Scientist: The target is a putative zinc ribbon domain-containing protein, possibly just one domain of it, and the binder is a nanobody.

Target: MIFMENFENQKFCQSCAMPMTEELYGTNADGSKNDEYCIYCFKDGEFTSDMTMEEMMNFCIEKMVEVHPEMDKEEASKMMNEVFPMLKRWAKD

Starting nanobody: EVQLVESGGGVVQPGRSLRLSCAASGFTISHYTMHWVRQAPGKGLEWIGNIFWNGVLNYNPSLKSLVTISRDDSTNTLYLQMNSLRAEDTAIYYCARSSWLSDIRRGGRVYFDSWGKGTLVTVSS

Predicted complex (target, then binder):
Amino acid sequence: MIFMENFENQKFCQSCAMPMTEELYGTNADGSKNDEYCIYCFKDGEFTSDMTMEEMMNFCIEKMVEVHPEMDKEEASKMMNEVFPMLKRWAKD
Amino acid sequence: EVQLVESGGGVVQPGRSLRLSCAASGFTISHYTMHWVRQAPGKGLEWIGNIFWNGVLNYNPSLKSLVTISRDDSTNTLYLQMNSLRAEDTAIYYCARSSWLSDIRRGGRVYFDSWGKGTLVTVSS
């Protein structure tokens, strides 16, 4: 078990779940950085697409299988179904 | 079972380049987030960067111009390319593994569940 003082809070895009550092942060309407969403999902204060959670998960599953052809879809789907409901964009309430 | 073995360290002159390797066994590295961290003499751990399952890279902003992380899935090996080395880059370099699911569940608090014993890099003239 290892904790790092300089890496306490890894930011994850609350739309697509990818990890971010400052270079990947999205942008607010005023041009400032948004540390909750990545630049691919959130630009100029708006989401870049109106995908549903299921559509976004399916996109990520397809990309995961594409880059890791030995990983089966069932395993990738299990991982995505555990992650996506926890993300701020998709969580209820 | 799960093992991470770093190699490629040694003594190098300032201004030179060095590539470190991290051989993984017992798991598939492309299914996890893989990280490089280092510890200089008398200092705490410093995160260098990581590579996410889809190949997205994140770097410590203070180091991003000096390092490149890559992954070779066919050999289950993680790499760290370091350029323009300085005396302050002298450290033990570790590779480490974290779980994407665990890190998200912990609100982004990264937990390294495996890491190697490290490889020493000494930058000296």

What is the site like?

Colleague: It spans helices and loops, rich in methionine and other nonpolar residues, with polar groups among them. Numbering runs sequentially along each chain, without an antibody scheme. Every structure and binding effect here is a prediction, not an experimental finding.

Scientist: Binder His31, in CDR1, rests against target Met71. What does H31M do?

Colleague: Predicted affinity is essentially unchanged, so the starting design remains the current lead. Methionine touches target His68 and Met71, while binder Trp100 loses target Phe12, perhaps an even trade.

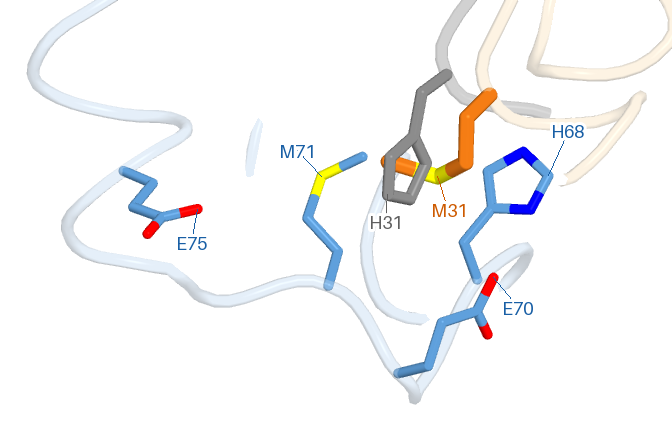
H31M, with the old side chain gray, the new one orange, and target His68, Glu70, Met71 and Glu75 blue. Throughout, dashed lines are the polar contacts of just the one model drawn; the text goes by what most predictions agree on, which may be fewer bonds.

Scientist: Neighboring Ser30 touches target His68 and hydrogen-bonds to it through both backbone and side chain. And S30G?

Colleague: That is predicted to improve binding and becomes the current lead. Only the backbone bond remains, so the contacts don't explain the gain; glycine may let the loop settle more comfortably.

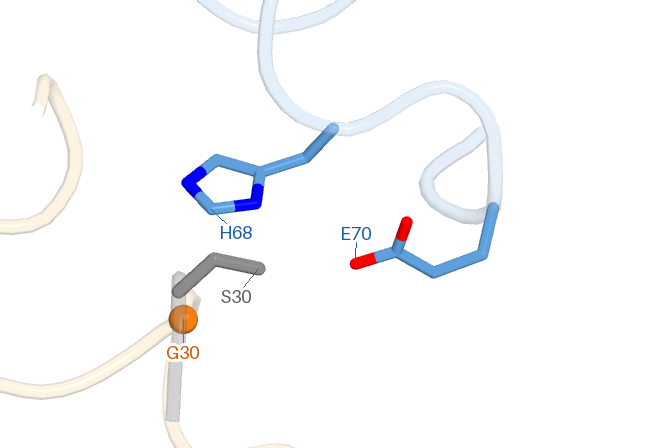
S30G beside target His68 and Glu70.

Scientist: In CDR3, Gly108 shares a backbone hydrogen bond with target Gln10. How does G108N fare?

Colleague: It scores below the current lead. Asparagine bonds to target Gln10 and the Phe7 backbone, but binder Asp103 loses target Phe12. Accommodating a side chain may distort the loop.

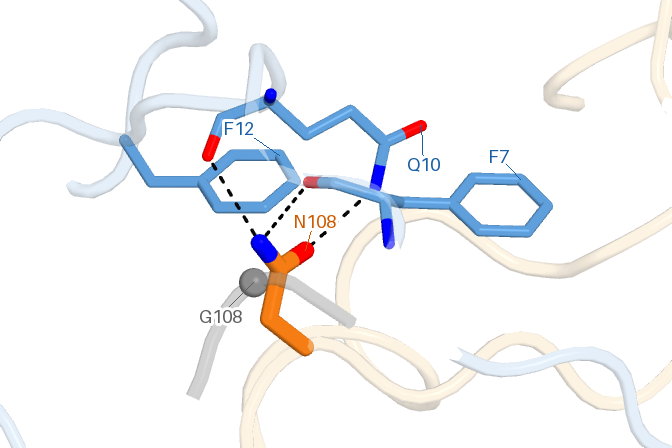
G108N with target Phe7, Gln10 and Phe12.

Scientist: Trp53 in CDR2 lies against target Lys63, Met64 and Val67, with a backbone bond to His68. What about W53M?

Colleague: The calculation disfavors it. Methionine keeps only target Met64, and binder His31 loses its bond to target Glu70. A slim chain probably cannot cover what the broad ring does.

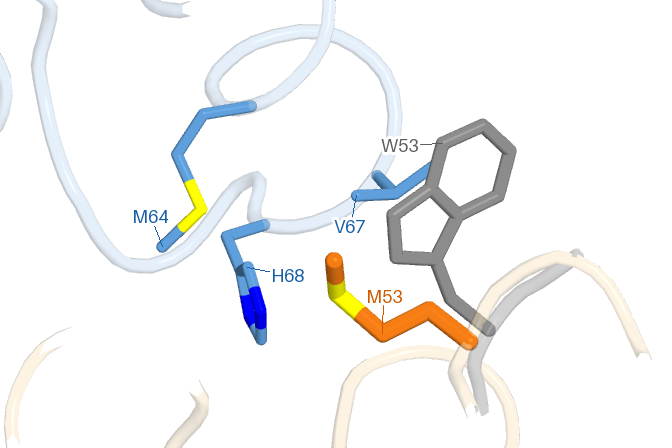
W53M near target Met64, Val67 and His68, with the old binder overlaid on the new pose.

Scientist: What happens with V110D, where the valine contacts target Phe7?

Colleague: Predicted affinity is lower. Aspartate finds no stable partner, and binder Trp100 loses target Phe12. A charge likely suits this nonpolar surface poorly.

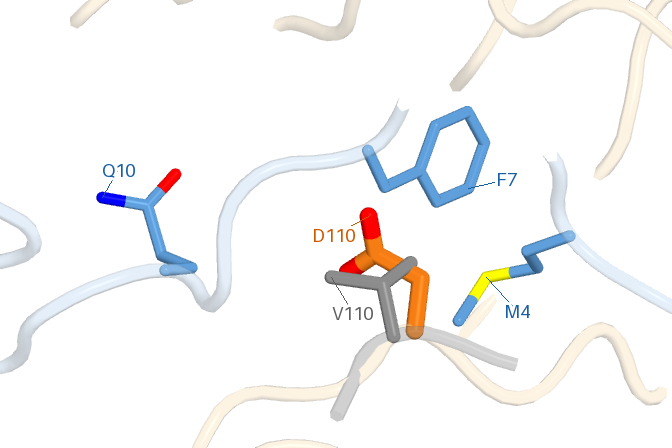
V110D with target Met4, Phe7 and Gln10.

Scientist: Suppose G30L and G107E come together. Gly30 has its backbone bond to target His68, and Gly107 grazes target Asn9.

Colleague: The pair is predicted to impair binding. Leucine touches target His68 and Met71 without that bond, and glutamate makes no lasting contact. CDR3 gains backbone bonds to target Ile2 and Met4 but loses the one to Gln10. Either change could be responsible.

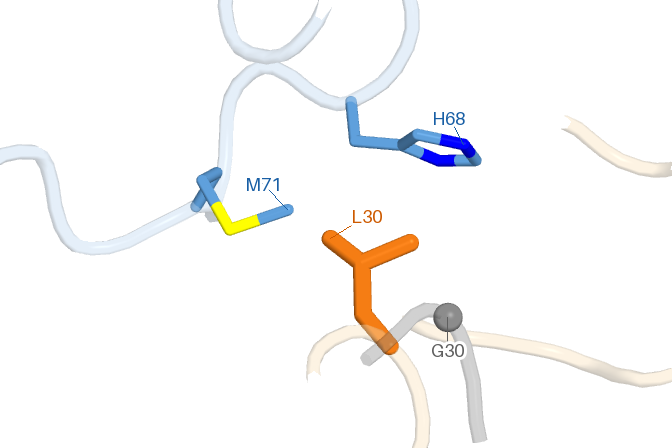
G30L beside target His68 and Met71.

Scientist: Leu101 in CDR3 sits against target Glu82 and Val83. Does L101F matter?

Colleague: It is predicted to be tolerated, without benefit, so leucine stays. Phenylalanine meets the same two residues, suggesting that extra bulk adds little.

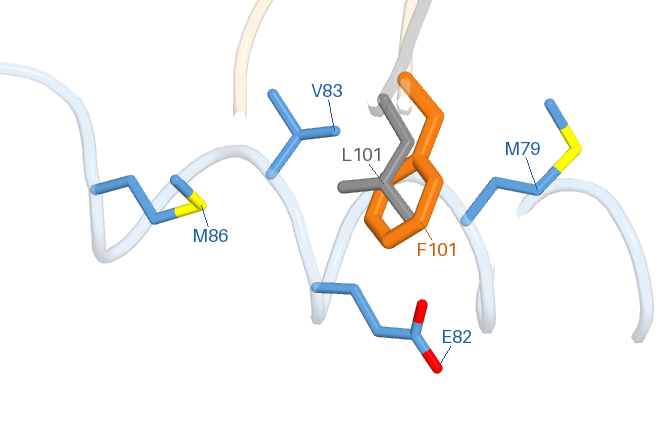
L101F among target Met79, Glu82, Val83 and Met86.

Scientist: How about F52Y with G108I? Phe52 in CDR2 contacts target Phe12 and Pro19, while Gly108 bonds to target Gln10.

Colleague: This mutant scores far below the current lead. No reliable binding arrangement emerges, so there are no contacts to interpret, and the two changes cannot be separated.

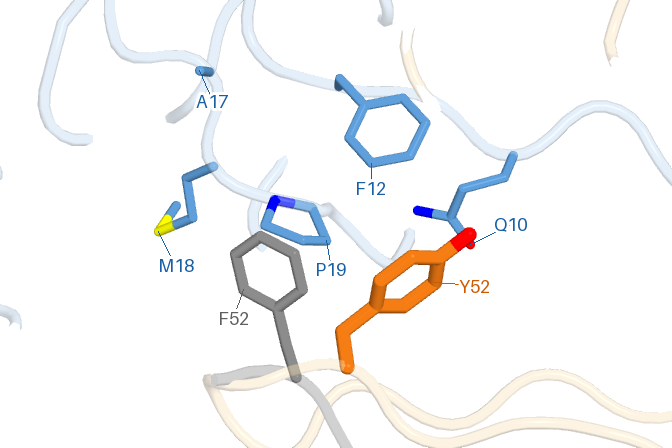
F52Y with target Gln10, Phe12, Ala17, Met18 and Pro19.

Scientist: Back at the leucine touching target Glu82 and Val83, what does L101N do?

Colleague: Predicted affinity is higher, making this the current lead. Asparagine hydrogen-bonds to target Glu82 and touches Met79. An amide can donate a bond to the carboxylate, which neither leucine nor phenylalanine offers, and that plausibly explains the gain.

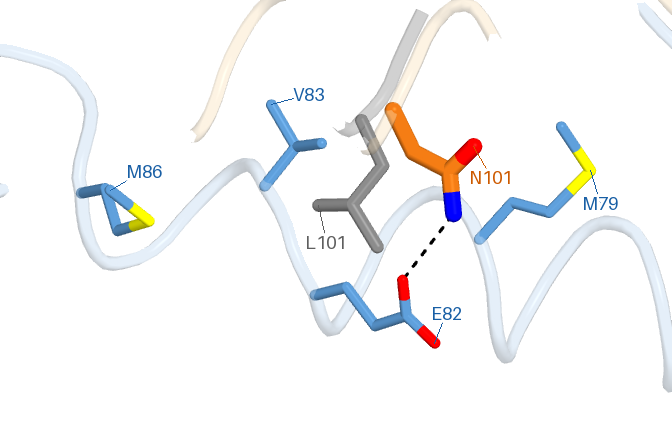
L101N among target Met79, Glu82, Val83 and Met86.

Scientist: G108A adds a methyl to the glycine bonded to target Gln10. What follows?

Colleague: It is predicted to be damaging. The backbone bond moves to target Asn6, and nearby CDR3 residues pick up target Met1, Phe3 and Met4. Even a methyl seems to reshape this loop, and added contacts need not mean a better fit.

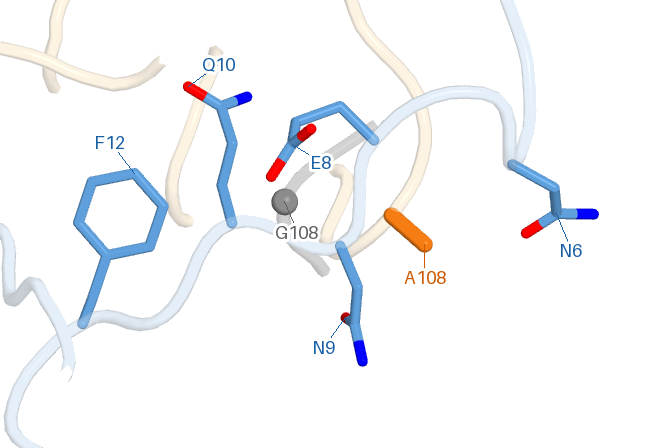
G108A near target Asn6, Glu8, Asn9 and Gln10.

Scientist: And W53L with G107T? Trp53 contacts target Met64, Val67 and His68, while Gly107 just brushes target Gln10.

Colleague: Predicted affinity is much lower. Leucine retains target Met64 and the His68 backbone bond but loses Val67, and threonine has no steady partner. The salt bridge from binder Lys64 to target Glu23 also disappears. Losing the ring probably contributes, as with W53M, though threonine may too.

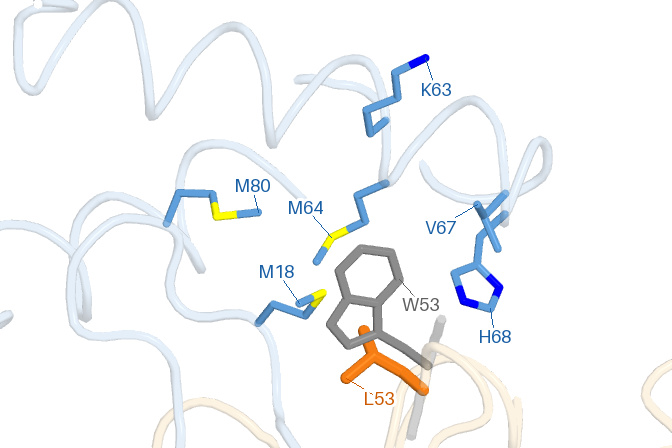
W53L with target Lys63, Met64, Val67 and His68.

Scientist: Val56 in CDR2 leans on target Pro19. What about V56I?

Colleague: It scores level with the current lead, which keeps valine. Isoleucine only skims target Pro19 and Leu24, so its extra carbon apparently finds nothing useful to fill.

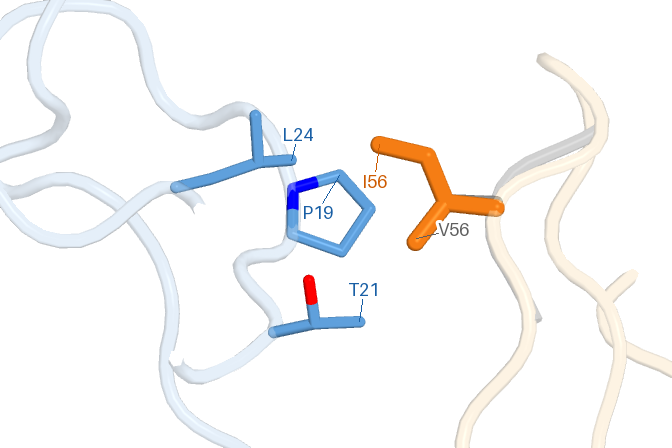
V56I beside target Pro19, Thr21 and Leu24.

Scientist: Consider H31L with G108T. His31 touches target His68 and Met71 and hydrogen-bonds to Glu70; Gly108 bonds to target Gln10.

Colleague: The combination is disfavored by the calculation. The nanobody shifts, putting leucine against target Met71, Glu75, Ala76 and Met79, while threonine's backbone bonds to target Asn6. The Glu70 bond and the salt bridge to target Glu23 are lost. Replacing Gly108 is costly in single mutants, so leucine's own effect is unclear.

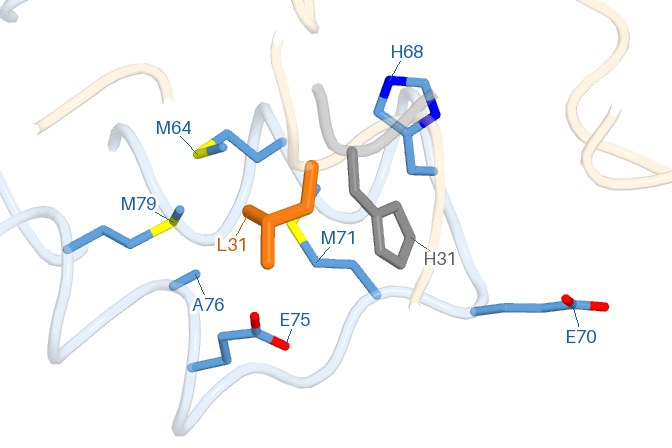
H31L with target His68, Glu70, Met71, Glu75, Ala76 and Met79.

Scientist: Arg105 in CDR3 currently lies against target Met86. How does R105V compare?

Colleague: It is predicted to be advantageous and is carried forward. Valine contacts target Glu82 and Val83, and binder Asn50 regains a hydrogen bond to target Gln10. A compact nonpolar group may fit this helix better than a long, flexible charged one.

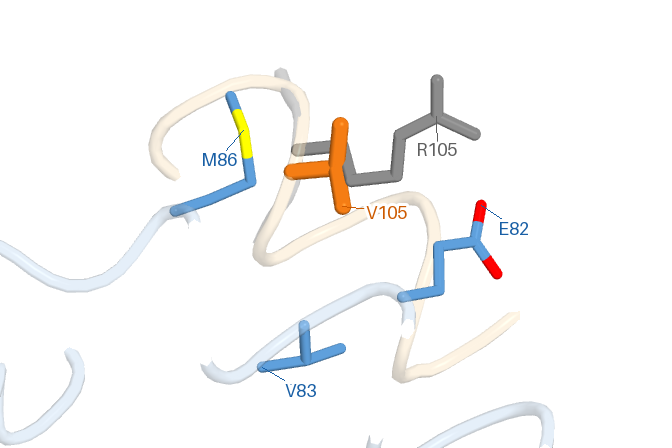
R105V beside target Glu82, Val83 and Met86.

Scientist: What of N50Y with Y111I? Asn50 in CDR2 has that bond to target Gln10, and Tyr111 in CDR3 touches target Met1.

Colleague: The mutant scores above the current lead and replaces it. Tyrosine lies against target Gln10 and Pro19, while isoleucine keeps target Met1. The ring's broader packing may outweigh the lost bond, but neither change can take sole credit.

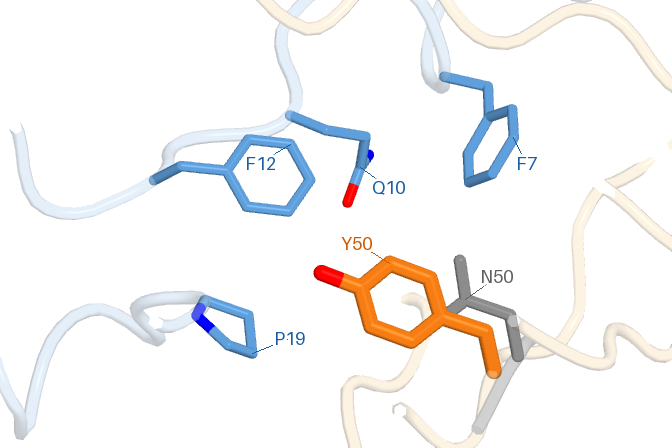
N50Y with target Phe7, Gln10, Phe12 and Pro19.

Scientist: His35 in CDR1 makes only glancing contact with target Phe7. And H35F?

Colleague: It is predicted to impair binding severely. Phenylalanine does engage target Phe7, but binder Tyr50, Trp53 and Val105 lose target Pro19, Met80 and Val83, respectively. The larger ring may gain one local contact by unsettling the wider interface.

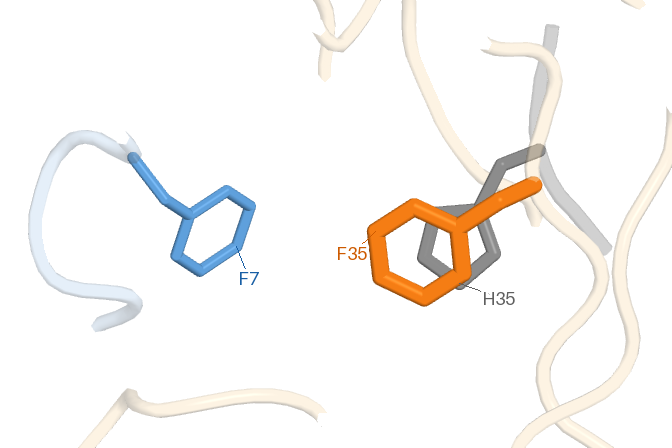
H35F beside target Phe7.

Scientist: With Tyr50 against target Gln10 and Pro19, what does Y50V do?

Colleague: The calculation strongly disfavors it. Valine touches target Phe7 instead, binder Trp53 loses target Met80, and the salt bridge to target Glu23 breaks. Valine probably lacks both tyrosine's reach and asparagine's ability to bond to target Gln10.

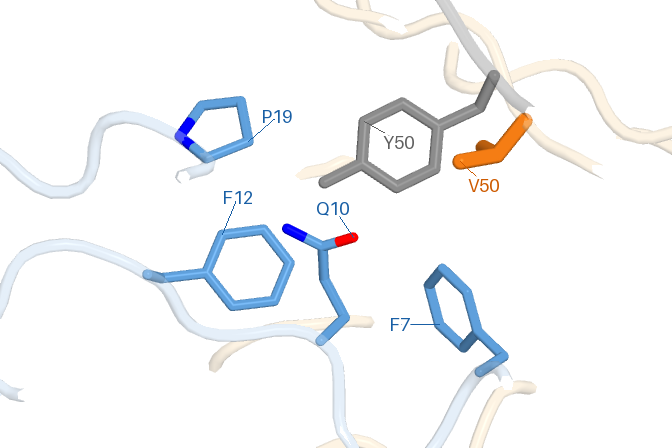
Y50V with target Phe7, Gln10, Phe12 and Pro19.

Scientist: Which design comes out best overall?

Colleague: The one carrying S30G, N50Y, L101N, R105V and Y111I. It scores far above the start, and its interface is predicted with confidence.

Final nanobody: EVQLVESGGGVVQPGRSLRLSCAASGFTIGHYTMHWVRQAPGKGLEWIGYIFWNGVLNYNPSLKSLVTISRDDSTNTLYLQMNSLRAEDTAIYYCARSSWNSDIVRGGRVIFDSWGKGTLVTVSS

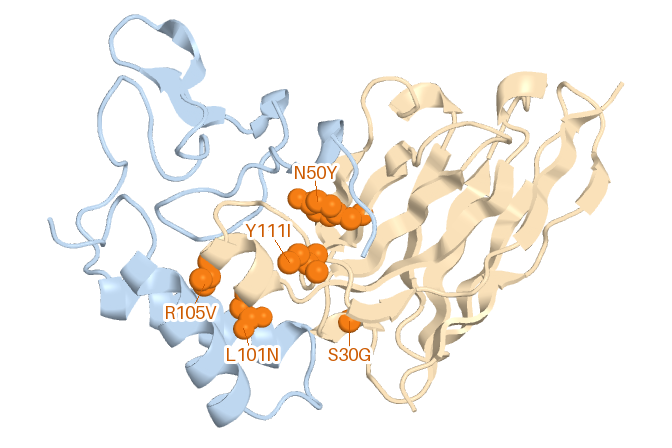
The final complex, with the target pale blue, the binder pale orange and changed side chains as orange spheres.

Scientist: So what does this target want from a binder?

Colleague: The predictions favor aromatic side chains over its nonpolar surface: binder Tyr50 and Phe52 around target Pro19, and binder Trp53 and Trp100 on target Met64 and Met80. Smaller nonpolar binder residues complete the cover, Ile104 and Val105 at target Val83 and Val110 at target Phe7, while the framework's Leu45, Trp47 and Trp115 meet the target's N-terminal stretch. Polar groups suit places with a partner: binder His31, Lys64 and Asn101 pair with target Glu70, Glu23 and Glu82, respectively.

The predictions also favor glycine at binder positions 30 and 108. They argue against shrinking Trp53, putting valine at 50, placing a negative charge at 110, or swapping His35 for phenylalanine.